Mutations in a minibinder against a Pseudomonas HEAT repeat domain-containing protein

Target sequence: MNMRYHDPDLSRDEAIRDLATGDTDKATTALISIGLNETDGIWAQDTCLKYMDDDNPMIASAAIVAIGHIARRFGALDMEKVSPALQQAERKAPSLRGVIGSALDDIEMFT

Starting binder sequence: SKKYSDEELEKMADEIEEKLEKVLKKKGPEAVFKNFFKVILAYLKKKGIPKKDYKEVIEVLMKLLSKFFFFVVQLILN

A model of the two together, with the target as the first chain:
Amino acid sequence: MNMRYHDPDLSRDEAIRDLATGDTDKATTALISIGLNETDGIWAQDTCLKYMDDDNPMIASAAIVAIGHIARRFGALDMEKVSPALQQAERKAPSLRGVIGSALDDIEMFT
Amino acid sequence: SKKYSDEELEKMADEIEEKLEKVLKKKGPEAVFKNFFKVILAYLKKKGIPKKDYKEVIEVLMKLLSKFFFFVVQLILN
Repeated sequence: MNMRYHDPDLSRDEAIRDLATGDTDKATTALISIGLNETDGIWAQDTCLKYMDDDNPMIASAAIVAIGHIARRFGALDMEKVSPALQQAERKAPSLRGVIGSALDDIEMFT
Repeated sequence: SKKYSDEELEKMADEIEEKLEKVLKKKGPEAVFKNFFKVILAYLKKKGIPKKDYKEVIEVLMKLLSKFFFFVVQLILN
């Protein structure tokens, strides 16, 4: 089993740069780092919402996981933005239903 | 002020991950994914963590388990 408990910890500038590359591994790592570490909750949420619309389901899934982390850390989300974005992500990629359900559980528990 | 040391929380995360790895091996990634919160909650109950502390403790544990959680998500998507 590949067990990794060390989280990515990118600066905001590093995360923006990695997201701009279009590389799946860099983008997913950057989104998880944003969800776990970014201190500006509004910027973090808005950035994750942008990438939740990505056509690559791996990137979209990382954005959805990151939204769950933000819900836990800040105890609040802009649900007028988040709820439609989750619905659209599921319409674009039905395979995301499971990860969306997990994010909704986080939202219910922490907000 | 911090009620739980970093060392205590890291040990808890390690023990939870070990339990989740057994579920993964025995029942596969979907079982781990669907029951992630349930495993954590059962662990906290067994450790005697007061329910008033659950939000604080779970927030840290999920951060420590984030790579494992996303790894399971990727297994389901692949």

The target is a HEAT repeat domain-containing protein from Pseudomonas, or possibly one domain of it. The 78-residue binder meets a largely helical site through its second and third helices. Helix 2 lies against target Gly98, Val99, Asp106, Met109 and Phe110, while helix 3 runs from target Phe110 and Arg72 past His69 to Val65, Ala62 and Met58. All structures and effects described here come from structure prediction, not measurement, and real binding may differ.

The first variant changes binder Lys3 to Glu and Phe68 to Lys, and predicted binding is greatly reduced from the starting design. Neither original residue, in a loop and helix 3 respectively, contacts the target consistently, and the variant cannot be placed reliably. Replacing a hydrophobic ring with a charge may disturb the binder's fold, but the two mutations cannot be judged separately. Neither is kept.

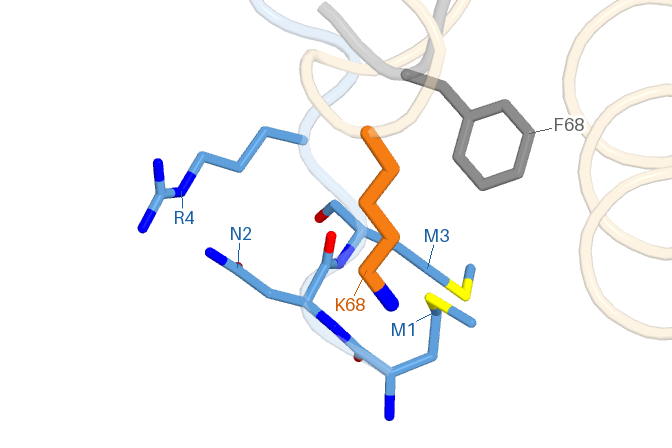
Phe68 to Lys, overlaid on the starting pose near target Met1 to Arg4, with the old side chain gray, the new one orange and target residues blue. Throughout, dashed lines are the polar contacts of just the one model drawn; the text goes by what most predictions agree on, which may be fewer bonds.

Mutating binder Glu21 to Asp leaves predicted binding essentially unchanged. This helix 1 position keeps its negative charge and makes no lasting target contact at either length. The starting design remains the running best.

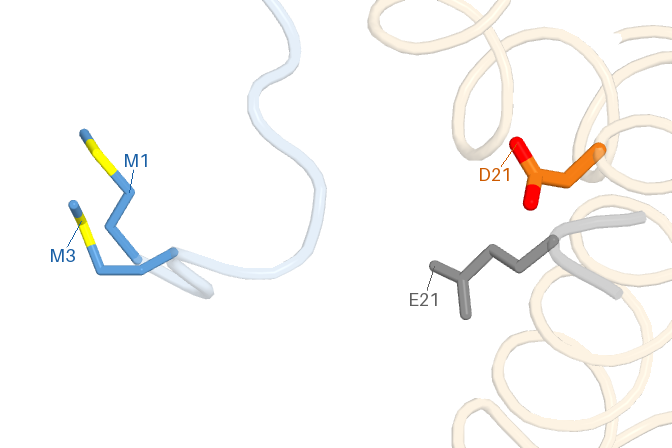
Glu21 to Asp, with target Met1 and Met3.

With binder Leu64 to Val, in helix 3, predicted binding is again about the same. Leucine only grazes target Tyr5, so little is lost when the shorter valine falls out of contact. Leu64 stays.

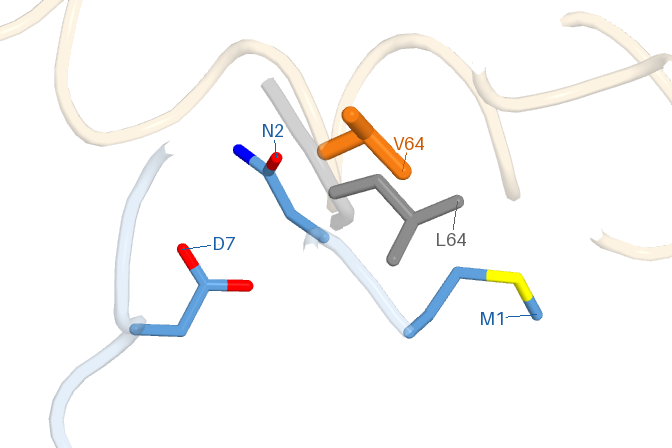
Leu64 to Val, with target Met1, Asn2 and Asp7.

Binder Glu59 to Lys improves predicted binding. On helix 3, glutamate rests against target Arg72 and Arg73, whereas lysine meets only Arg72. The contacts do not explain the gain, since charge alone would favor an acid beside arginines. This variant becomes the running best.

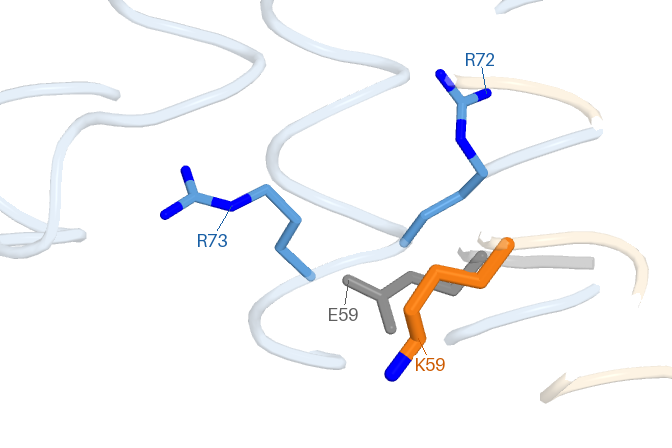
Glu59 to Lys, with target Arg72 and Arg73.

Changing binder Met62 to Trp sharply reduces predicted binding. Methionine lies against target Arg72 from helix 3, and with tryptophan no dependable bound arrangement emerges. The rigid double ring probably cannot fit where a flexible chain does, and Met62 is retained.

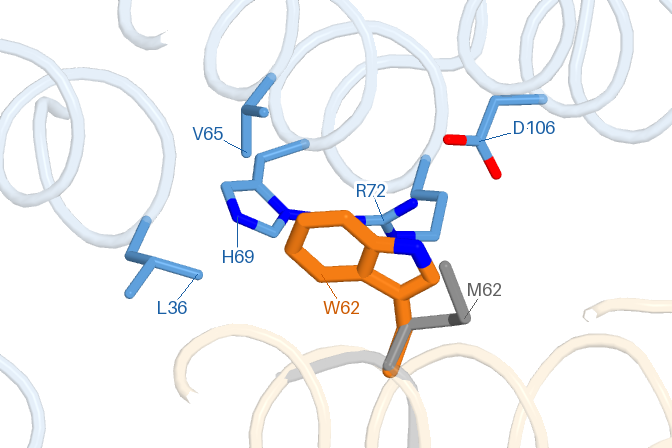
Met62 to Trp, overlaid on the earlier pose beside target His69, Arg72 and Asp106.

For binder Phe70 to Met, further along helix 3, predicted binding is improved. In the running best, phenylalanine contacts target Thr28, Met58, Ser61 and Ala62. Methionine keeps target Ala62 and reaches Ile32 and Val65, suggesting that a pliable nonpolar chain settles better into this aliphatic patch. Elsewhere, binder Lys63 gains contact with target Asp7, and binder Phe69 leaves target Val99. Met70 is carried forward.

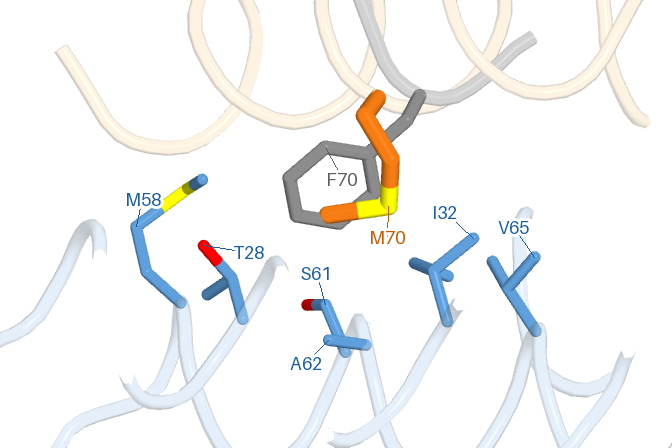
Phe70 to Met, with target Thr28, Ile32, Met58, Ser61, Ala62 and Val65.

Together, binder Phe33 to Leu and Phe36 to Lys in helix 2 greatly improve predicted binding. Phe33 covers target Gly98, Val99 and Ser102, while Leu33 contacts only the serine. Phe36 merely brushes target Ser102, but Lys36 hydrogen bonds to its backbone and side chain and forms a salt bridge with target Asp106. Binder Phe37, Lys59 and Met62 also gain contact with target Phe110 as binder Lys55 loses it, and binder Lys63 leaves target Asp7 and Leu36. An amine plausibly suits the polar serine and aspartate better than a ring does, though neither mutation is tested alone. Both join the running best.

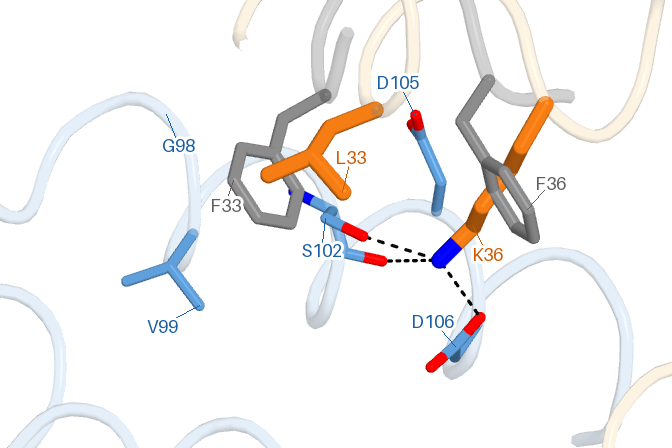
Phe33 to Leu and Phe36 to Lys, with target Gly98, Val99, Ser102 and Asp106.

Binder Phe37 to Pro makes little difference to predicted binding. Phenylalanine spans target Asp105, Asp106, Met109 and Phe110, of which proline keeps only Asp105. Binder Leu33 loses target Ser102, and binder Lys36 approaches the like charge of target Arg72. Binder Lys59 trades target Arg72 and Phe110 for Arg73, while binder Lys55 regains Phe110. These contacts do not explain the tolerance, particularly as proline tends to disrupt helices. Phe37 stays.

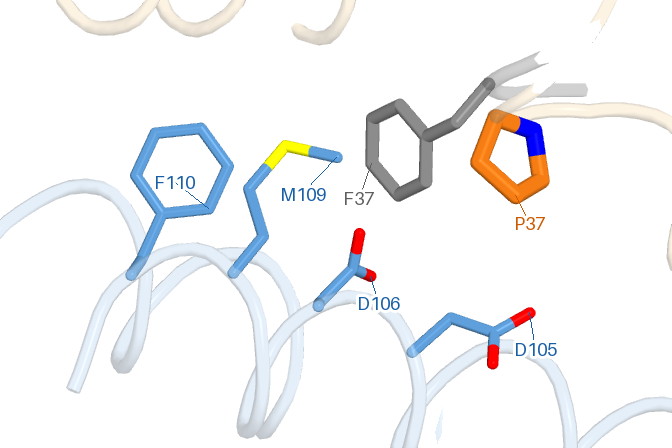
Phe37 to Pro, with target Asp105, Asp106, Met109 and Phe110.

Combining binder Leu64 to Gly with Leu77 to Phe leaves predicted binding much as it was. Position 64 has no stable target contact either way. At the end of helix 3, Leu77 sits against target Met58, Ser95 and Leu96, and phenylalanine adds target Pro57, Ser61 and Val99. Any benefit may be offset by glycine's flexibility or by a lost salt bridge between binder Glu17 and target Arg4. The pair is not adopted.

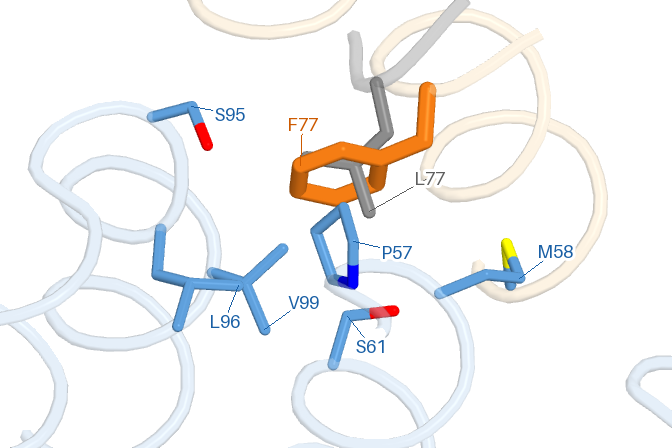
Leu77 to Phe, with target Pro57, Met58, Ser61, Ser95, Leu96 and Val99.

After binder Lys55 to Phe, predicted binding is effectively unchanged. This helix 3 lysine skims target Met109, whereas phenylalanine lies against target Phe110. Pairing the two rings brings no evident advantage, and the running best keeps Lys55.

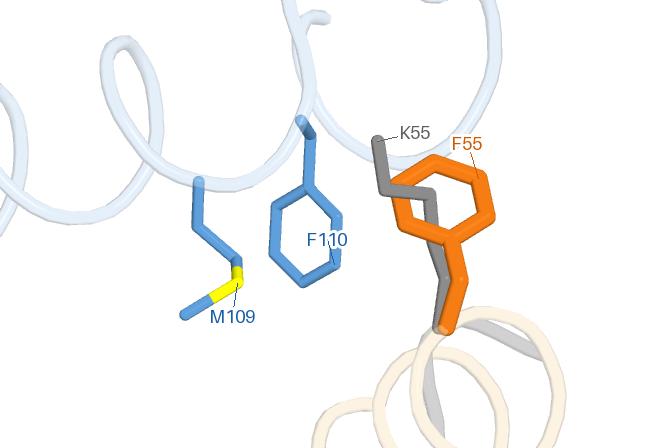
Lys55 to Phe, with target Met109 and Phe110.

Binder Lys59 to Trp greatly reduces predicted binding. Lysine contacts target Arg72 and Phe110, while tryptophan contacts target Arg72 and Arg73. Binder Lys55 picks up Phe110, but binder Met62 loses it, binder Ser66 loses its hydrogen bond to target Asp7, and binder Val73 parts from target Val99. Losses this widely spread suggest that the bulky ring displaces helix 3. Lys59 is retained.

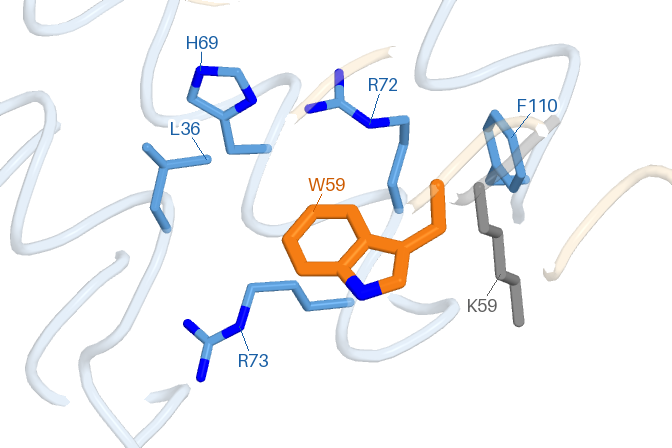
Lys59 to Trp, with target Arg72, Arg73 and Phe110.

At the binder's C terminus, Asn78 to Ile has no appreciable effect on predicted binding. Asparagine makes only glancing contact with target Met58, and isoleucine finds no consistent partner, so the position appears peripheral. The mutation is set aside.

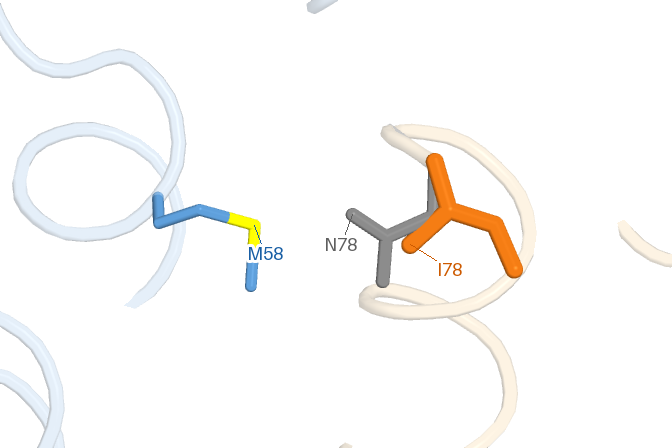
Asn78 to Ile, with target Met58.

With binder Leu33 to Asp, predicted binding is strongly reduced. Aspartate replaces leucine's packing against target Ser102 with hydrogen bonds from its own backbone and side chain. However, binder Lys36 loses its bond to that serine's backbone, and binder Phe37 and Met62 lose target Phe110. New contacts from binder Lys55 to target Phe110 and binder Lys63 to target Leu36 evidently do not compensate. The acid may be costly to bury and may compete with Lys36, and Leu33 stays.

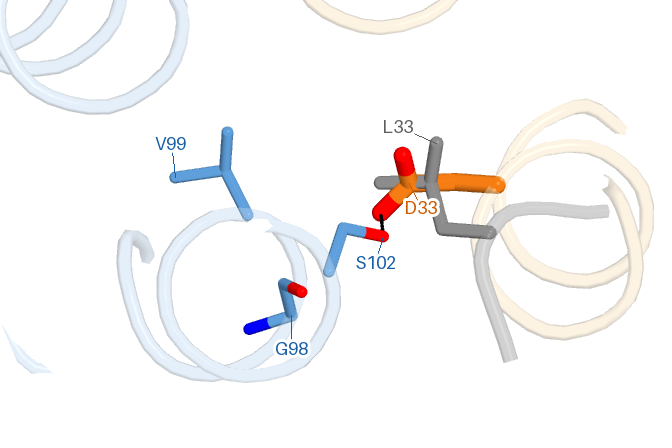
Leu33 to Asp, with target Gly98, Val99 and Ser102.

Mutating binder Lys67 to Ser, in helix 3, leaves predicted binding about level. Contact with target His6 gives way to a hydrogen bond with target Asp7, and binder Glu17 loses its salt bridge to target Arg4. These changes may roughly cancel, and the serine is not kept.

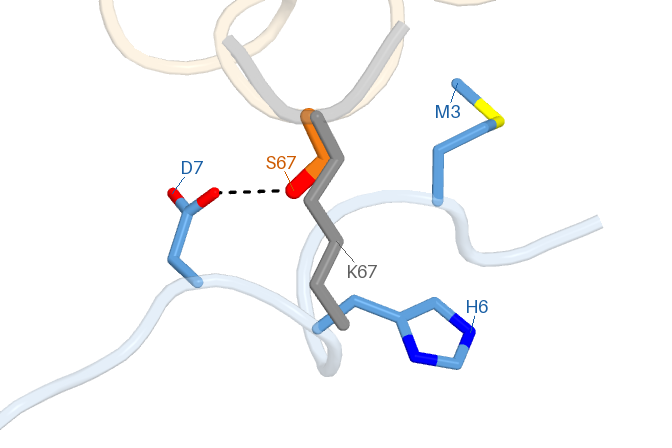
Lys67 to Ser, with target Met3, His6 and Asp7.

Binder Lys55 to Val produces no clear change in predicted binding. A marginal contact with target Met109 becomes an equally marginal one with target Phe110, consistent with a position on the rim of the site. The running best stands.

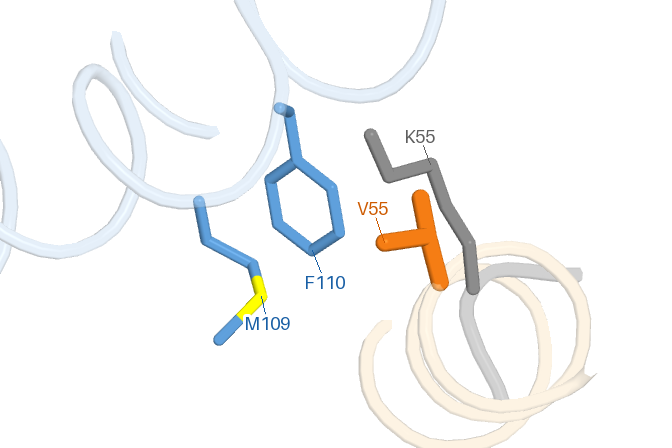
Lys55 to Val, with target Met109 and Phe110.

For binder Ala13 to Trp, in helix 1, predicted binding is essentially unchanged. Alanine has no regular target partner, whereas tryptophan reaches target Arg4 and Tyr5. The salt bridge from binder Glu17 to target Arg4 disappears, so one interaction may simply replace another. The mutation is not carried forward.

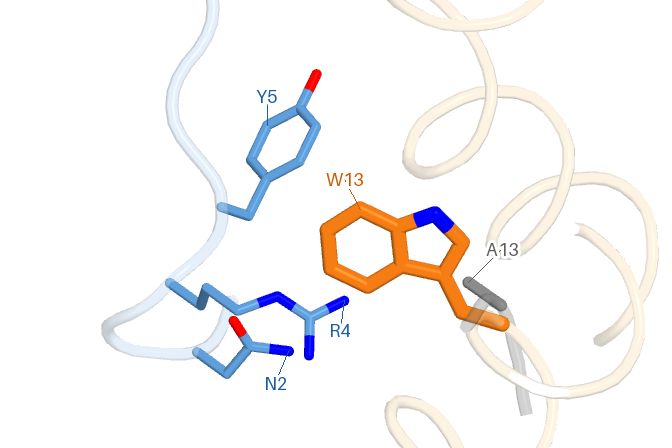
Ala13 to Trp, with target Asn2, Arg4 and Tyr5.

The best design overall carries Phe33 to Leu, Phe36 to Lys, Glu59 to Lys and Phe70 to Met. Its interface is modelled with confidence, and its predicted binding is greatly improved over the start.

Final binder sequence: SKKYSDEELEKMADEIEEKLEKVLKKKGPEAVLKNKFKVILAYLKKKGIPKKDYKEVIKVLMKLLSKFFMFVVQLILN

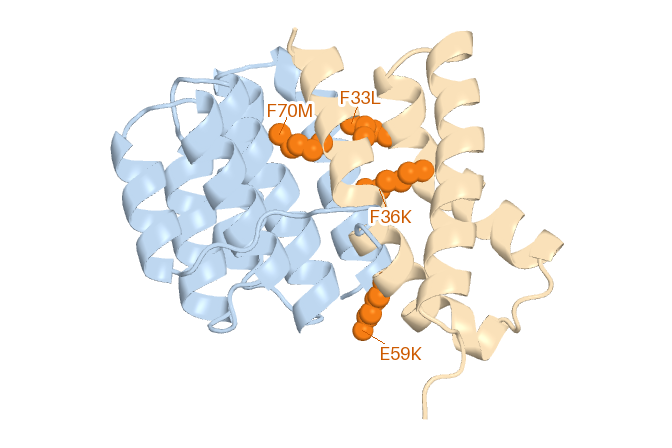
The final complex, with the target pale blue, the binder pale orange and side chains that differ from the start as orange spheres.

Against this target, the predictions favor flexible side chains along binder helix 3: methionine at 70 for target Ile32, Ala62 and Val65, and lysine at 59 with methionine at 62 for target Arg72 and Phe110. On helix 2 they favor leucine at 33 paired with lysine at 36, which bonds to target Ser102 and Asp106. Binder Ile58, Val73 and Leu77 supply further nonpolar contact, binder Ser66 bonds to target Asp7, and binder Asp14 and Glu17 pair with target Arg4, although none of these is tested alone.

The predictions disfavor tryptophan at binder position 59 or 62, aspartate at 33, and the combination of Glu3 with Lys68. Added aromatic contact at 13 or 55, or at 77 alongside Gly64, brings no clear predicted gain, so matching the local shape and polarity appears to matter more than covering more of the target.